Q: The target is a DUF11 domain-containing protein from Caulobacter.

Target sequence: MIKTFLLAAAVAGLLAHSAHAGEATLSTAVFKEVETRAADGKVTTALKPAARVTPGDQVVYVLTYRNGGASPTTGVVINNPIATDLIYAGPADAKPPVVSIDGKTFGPLASLTKTGANGAVPATTADVTTLRWALAQPVPAGGEVQMSFRARLK

Starting binder: SDDDVKLLSNEDGSISIEFKSKKKVKKVERSLILVNSKDGKEIEVDEDNIDIDIDQDDDGDVSIYISLTKNVKYKKNDYVYVRGIKIIFEN

Predicted complex (target, then binder):
């Protein structure tokens, strides 16, 4: 299954309400990810406002940082622990977070290992406990940055 | 019933943001939402059950951590998220 969707269009309405001058905001929106079959048989995904979520369903979290202040904000780091009732299910955009399985070491998921019965084994998305986005560029006054991830309800 | 009730850990519903700013942070406002996973109904968590930790040093390094207290209960299959954090700077 290929899970590809345009995130920016679904989030644009949320950003219109997020910050006034002299303020910065970090807002979160939660969507249910729905698969759609096109006439040519391709499967695409769409985001719909969360209305009903059952165990096993996948949701997409969209975080938006907006700098309404008068000066750039630099060195922005956002840490998002994964709630105990959720399982991290991977990135939802082209700028994935680094992740941690122990709250201490952060990196790309592919670089992380856990202790198995016969030594170290690769970590999986189910092992992830915290996400981190470290924004490489300053966020200028009036600017914004969006971040997203998938999770599944247990 | 009691089997539908779960106490949150400090990590549930938490989030942090760090940044550098020349402006001083005056205050932080936020809402934290429990969402019923079956019908999508949202309940705002009482402010008395939300911890906010703000630190800003002389170099302008800001750290803001928001979490629930351990006394918040929610039903199994609900989830908690921060809907919005508003960071208000001094003029």

All structures and binding outcomes here are computed predictions, not measurements.

How does S16D/K20M rate? Binder Ser16 and Lys20 pair backbones with target Asn79 and Thr74, and Ser16 also hydrogen-bonds to Asn79.

A: Very harmful to predicted binding, so the starting design remains the incumbent. No reliable complex emerges. Aspartate may suit Asn79 less well than a neutral hydroxyl, but either change could be responsible.

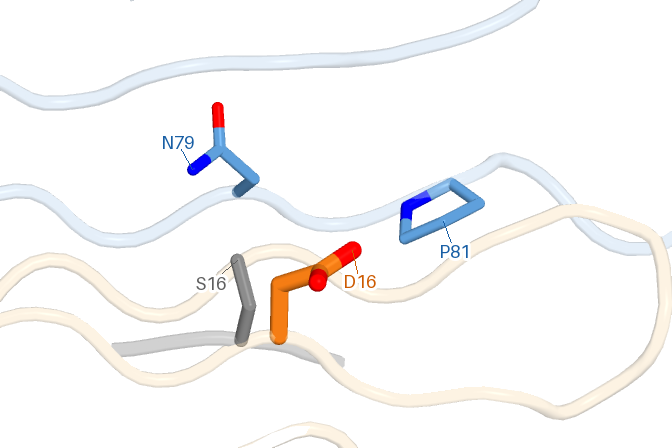
S16D laid onto the earlier pose, with the old side chain gray, the new one orange, and target Asn79 and Pro81 blue. The close-ups each come from a single predicted structure, whose polar contacts are dashed; the text counts only contacts that most of the models share.

Q: Binder Ser14, in a loop, grazes target Pro81. Is S14N a stronger binder than the incumbent?

A: No, it is predicted to be weaker. Asparagine makes the same faint contact, which leaves the loss unexplained.

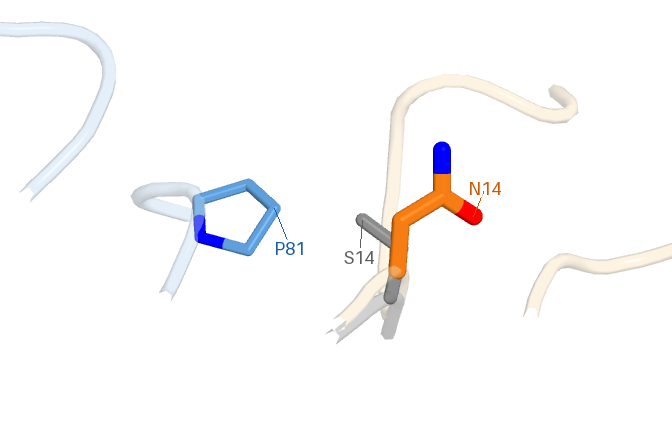
S14N beside target Pro81.

Q: Does D39N/I85Y compromise recognition? Binder loop residue Asp39 brushes target Ala51 and Arg52, while Ile85 rests against target Leu26 and pairs with its backbone.

A: Yes, predicted recognition suffers badly, with no dependable placement of the binder. Tyrosine may be too bulky for the paired strands, though this variant cannot separate the changes.

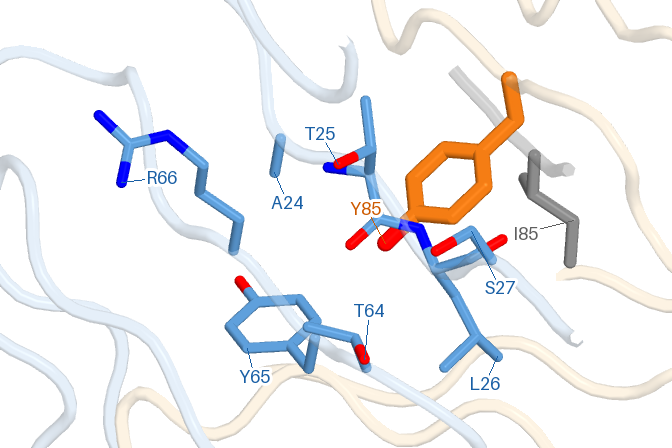
I85Y laid onto the earlier pose, near target Thr25, Leu26 and Tyr65.

Q: How does K38R/N77K rate? In the binder's loops, Lys38 skims target Ala51, Arg52 and Val53, and Asn77 skims target Pro55, Asp85, Leu153 and Lys154.

A: Most likely neutral, by prediction, so neither is kept. Arg38 stays near Ala51 and Arg52, and Lys77 near Asp85. The binder shifts, losing its Lys6 salt bridge to target Asp85, Gly40 backbone bond to Ala51 and Tyr79 packing against Val30, at little apparent cost.

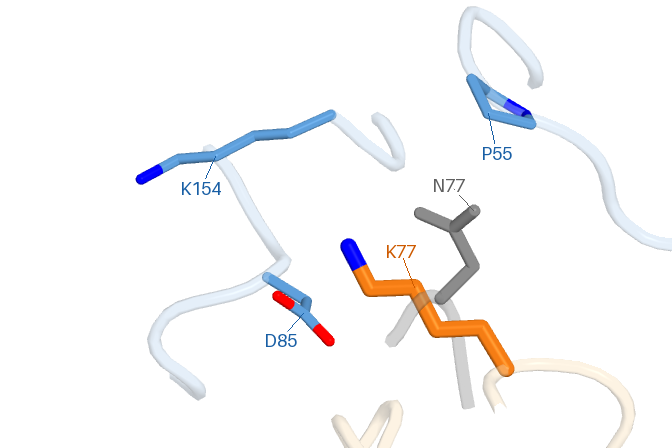
N77K with target Pro55, Asp85 and Lys154.

Q: Is F19N/I87A a stronger binder? Binder Phe19 leans on target Val76, and Ile87 meets target Ala24 through both packing and backbone pairing.

A: No, it is predicted to be far weaker, without a convincing docking arrangement. Both binding strands lose hydrophobic surface, a plausible cause, but each change's share is unknown.

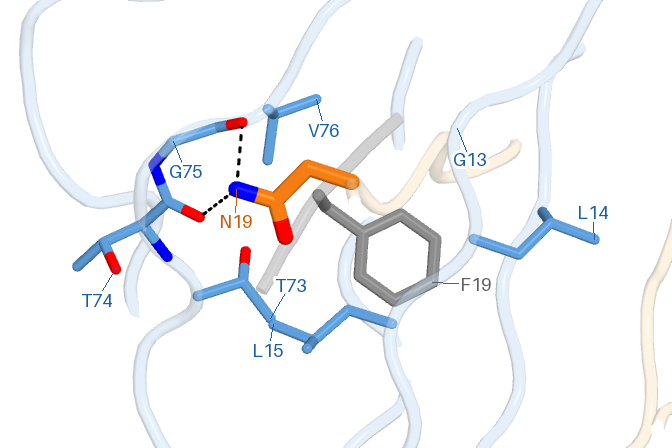
F19N near target Thr74, Gly75 and Val76.

Q: Binder strand residue Ile88 only brushes target Gly22 and Glu23. Does I88H compromise recognition?

A: Yes, severely, in the prediction. His88 packs against Glu23 and hydrogen-bonds to it, while binder Lys6 loses its salt bridge to target Asp85. Isoleucine's preference for forming strands may matter more than the added contacts.

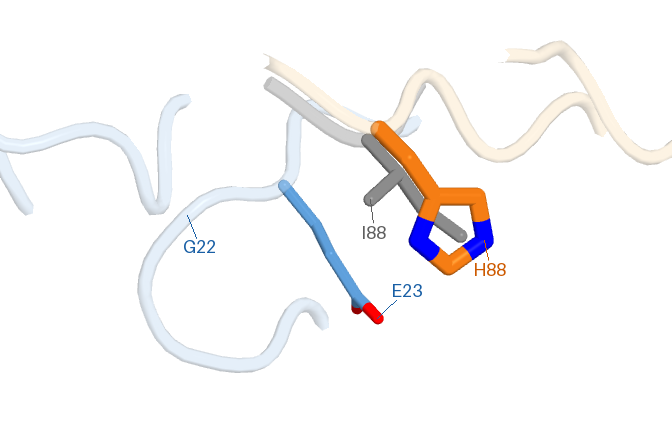
I88H beside target Gly22 and Glu23.

Q: How does Y81F rate? Binder Tyr81 lies against target Thr28, Val30 and Tyr61.

A: Most likely harmful to modelled binding. Phenylalanine keeps that packing, but hydrogen bonds from binder Asp12 to target Thr84 and binder Gly40 to target Ala51 disappear. The hydroxyl may indirectly help seat the binder.

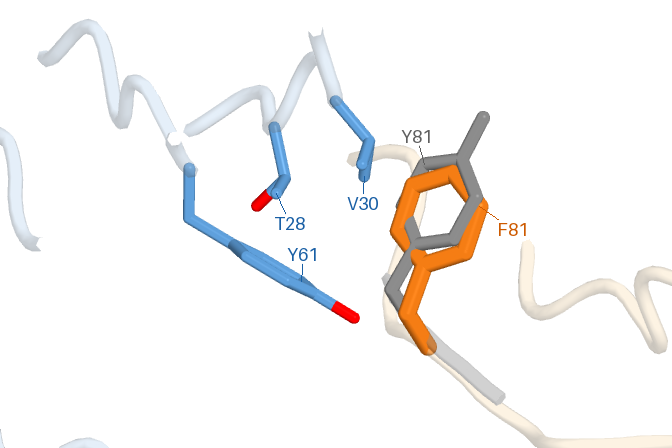
Y81F with target Thr28, Val30 and Tyr61.

Q: Is S14P/Y74M stronger than the incumbent? Binder Ser14 grazes target Pro81, and strand residue Tyr74 grazes target Thr84 and Asp85.

A: No, it is predicted to be equivalent and is not kept. Pro14 still grazes Pro81, while Met74 finds no lasting partner. Binder Asp12 loses part of its hold on Thr84, and Ile15 leaves target Asn80, suggesting some tolerance along this edge.

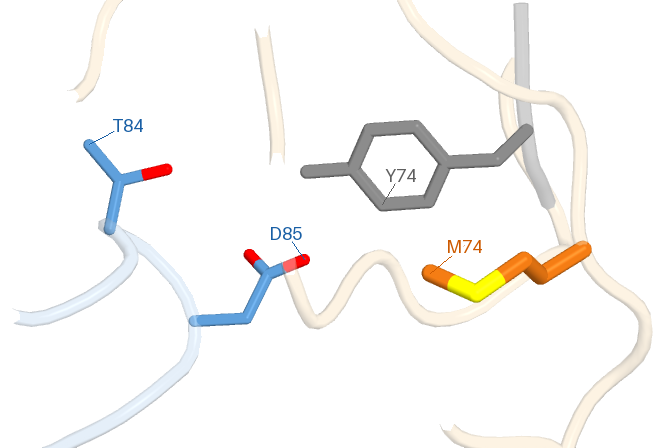
Y74M near target Thr84 and Asp85.

Q: Does I87P compromise recognition? Binder Ile87 sits against target Ala24, backbone bonded to backbone.

A: Yes, computed recognition falls sharply, and no trustworthy complex forms. Proline lacks an amide hydrogen and fits strands poorly, so it probably disrupts the pairing.

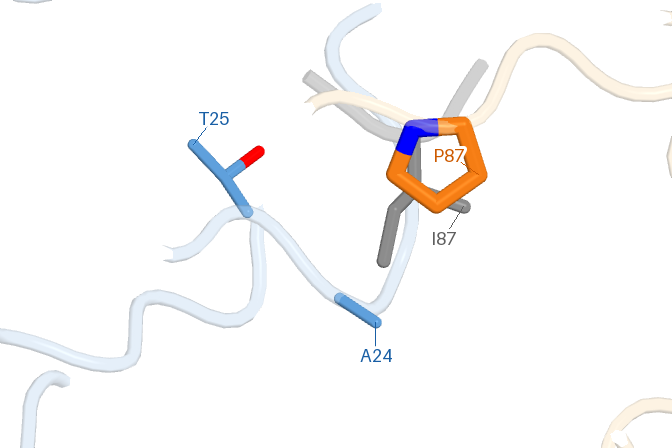
I87P beside target Ala24 and Thr25.

Q: How does F89R rate? Binder Phe89 pairs backbones with target Gly22 and presses against Glu23.

A: Very harmful, the prediction says. The binder's placement becomes uncertain despite a nearby acid that might attract arginine. A long, positive side chain may suit this strand end poorly, but the contacts do not show why.

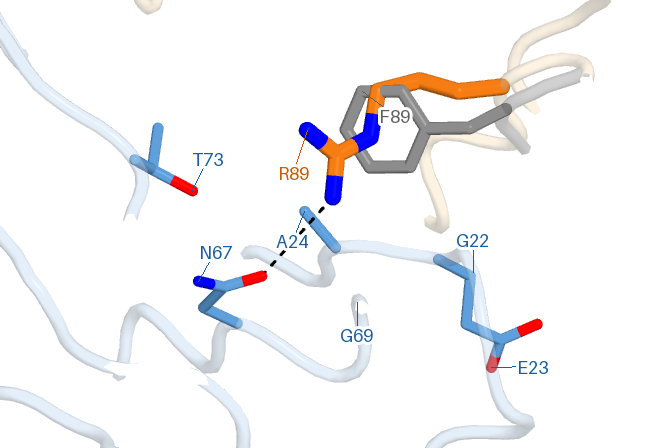
F89R near target Gly22, Glu23 and Ala24.

Q: Binder Ile17 nestles among target Tyr65, Val76 and Ile78. Is I17M a stronger binder?

A: No, it is expected to be much weaker. The binder docks differently, and Met17 has no persistent target contact. This patch seems to need isoleucine's branched shape as well as its hydrophobicity.

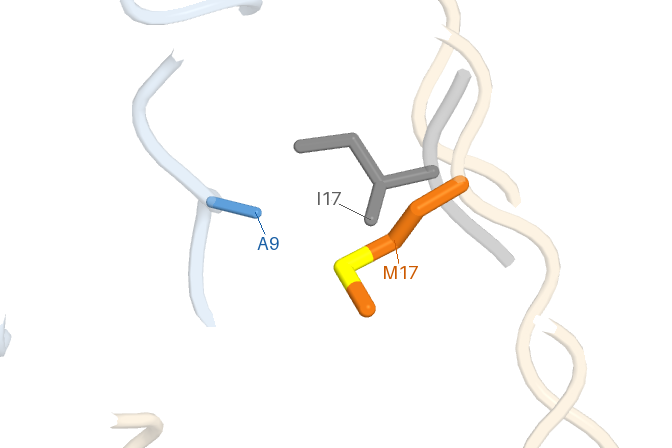
I17M near target Ala9, with the old binder laid onto the new pose.

Q: Does E18K compromise recognition? Binder Glu18 pairs its backbone with target Val77.

A: Yes, predicted recognition is greatly compromised, leaving no credible docking. Lysine could make the same backbone bond, so the charge reversal is the likelier cause.

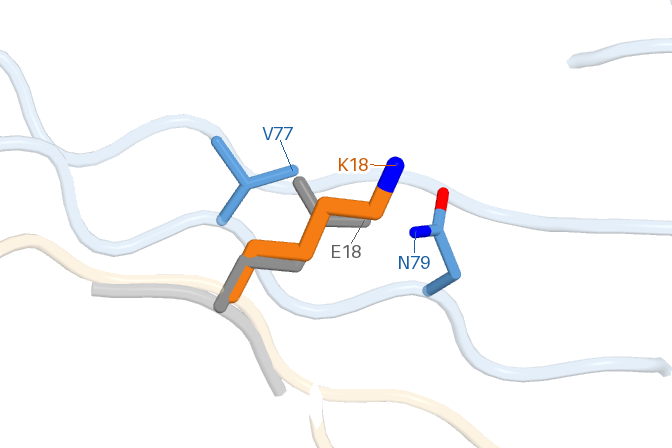
E18K beside target Val77 and Asn79.

Q: How does G84E rate? Binder strand residue Gly84 makes only glancing contact with target Leu26 and Ser27.

A: Most likely beneficial: predicted binding improves, and this variant becomes the incumbent. Glu84 only lightly contacts target Thr25, Leu26 and Ser27, which explains little. Replacing flexible glycine may steady the strand for pairing.

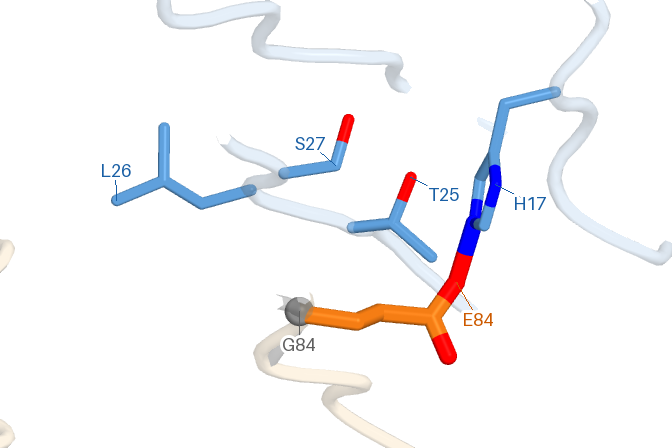
G84E with target Thr25, Leu26 and Ser27.

Q: With G84E in place, is D39E/F89E stronger? Binder Asp39 brushes target Ala51, while Phe89 pairs with target Gly22 and rests on Glu23 and Ala24.

A: No, it is computed to be equivalent, so the incumbent stays. Glu39 brushes Ala51 and Arg52, and Glu89 keeps only the backbone bond. Binder Glu18, Phe19 and Lys38 gain contacts with target Val77, Thr73 and Arg52 respectively, while Ile17 loses Val76. The gains may offset the lost packing, and the ring at 89 appears dispensable in this setting.

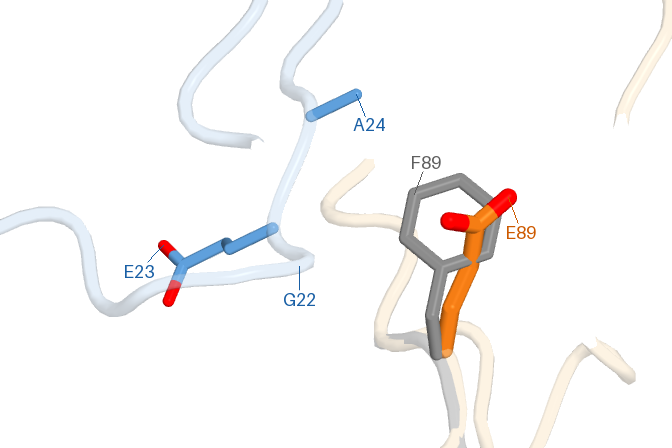
F89E beside target Gly22, Glu23 and Ala24.

Q: Does K38E/K86R compromise recognition? Binder Lys38 skims target Arg52, and Lys86 lies against target Glu23 and Thr25.

A: No, predicted recognition improves, and both changes join G84E in the incumbent. Glu38 has a backbone hydrogen bond with Arg52, while Arg86 forms a salt bridge with Glu23 and still packs against Thr25. Better charge pairing plausibly helps, though neither change can be credited alone.

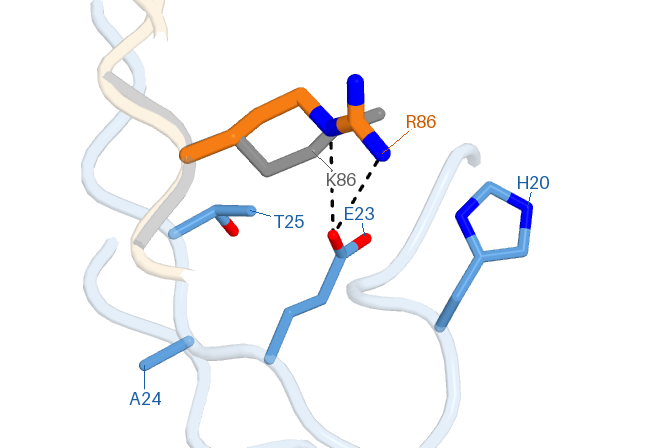
K86R with target His20, Glu23, Ala24 and Thr25.

Q: How does N91D rate? Asn91, at the binder's C-terminus, has no regular target partner.

A: Neutral, most likely, for predicted binding, and it is not kept. Asp91 also lacks a partner, so its charge probably sits too far away to matter.

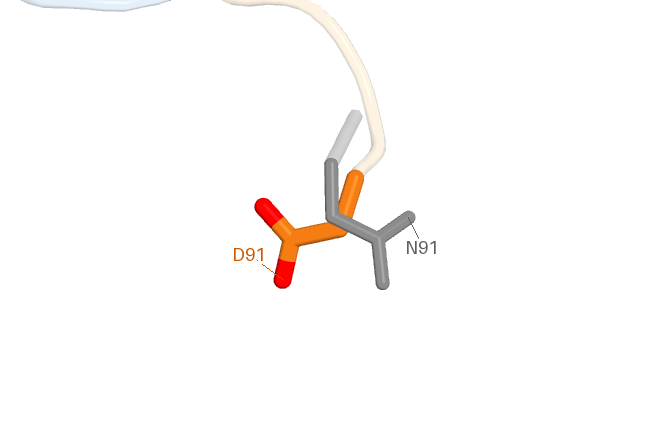
N91D, with no target residue close enough to draw.

Q: Is E18D stronger than the incumbent? Binder Glu18 still pairs with target Val77.

A: No, the two are predicted to be equivalent, and Glu18 stays. Asp18 keeps the backbone bond, although binder Tyr79 slips off target Val30. Together with E18K, this suggests that charge matters more here than length.

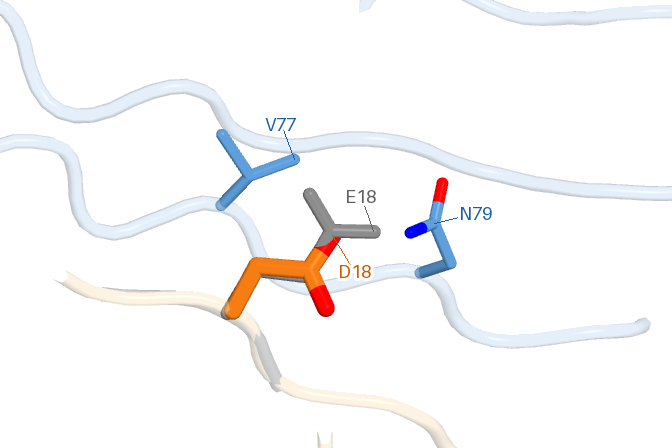
E18D beside target Val77 and Asn79.

Q: Does I85Y alone compromise recognition? Binder Ile85 packs against target Leu26 and pairs with its backbone.

A: Yes, modelled recognition drops steeply. Tyr85 keeps both interactions, but the binder shifts, and its Lys6, Ser9 and Gly40 lose their bonds to target Asp85, Thr84 and Ala51. The larger ring probably pushes the binder out of position, which could also account for D39N/I85Y.

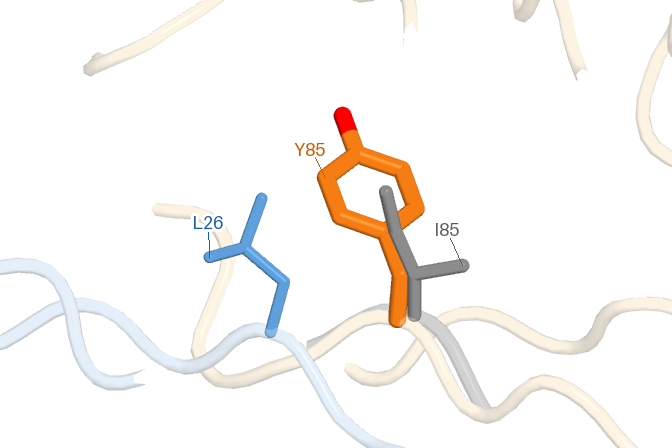
I85Y beside target Leu26.

Q: Which design is best overall?

A: G84E/K38E/K86R, which has a confidently modelled interface and is predicted to bind far better than the start.

Its sequence: SDDDVKLLSNEDGSISIEFKSKKKVKKVERSLILVNSEDGKEIEVDEDNIDIDIDQDDDGDVSIYISLTKNVKYKKNDYVYVREIRIIFEN

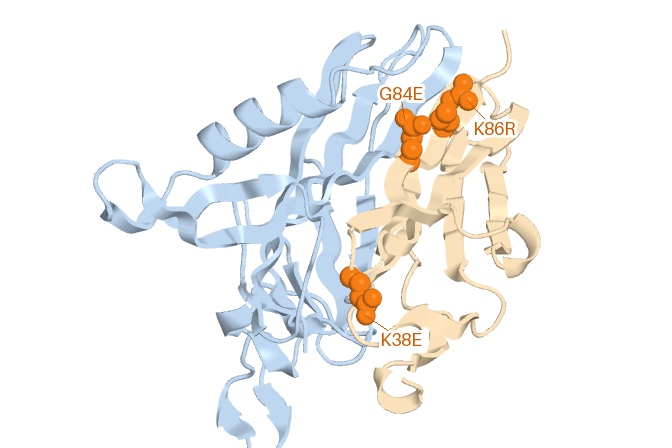
The final complex, with the target pale blue, the binder pale orange and the side chains that differ from the start as orange spheres.

Q: What does this target want from a binder?

A: The predictions favor backbone pairing along two strands: binder residues 16 to 20 against target Thr74 to Asn79, and binder residues 83 to 89 against target Gyl22 to Thr28. Branched hydrophobic side chains support that pairing, with binder Ile15, Ile17 and Ile85 gathered around target Leu26, and Ile87 on Ala24. They also favor tyrosine at binder position 81, glutamate over glycine at 84, isoleucine at 88 and an acid at 18. Around this core, they prefer binder Glu38 and Arg86 together, facing target Arg52 and Glu23.

The changes predicted to be worth avoiding are methionine at 17, tyrosine at 85, proline at 87, histidine at 88, lysine at 18 and arginine at 89, with smaller penalties for asparagine at 14 and phenylalanine at 81. Several loop positions and the C-terminus appear more forgiving than the paired strands.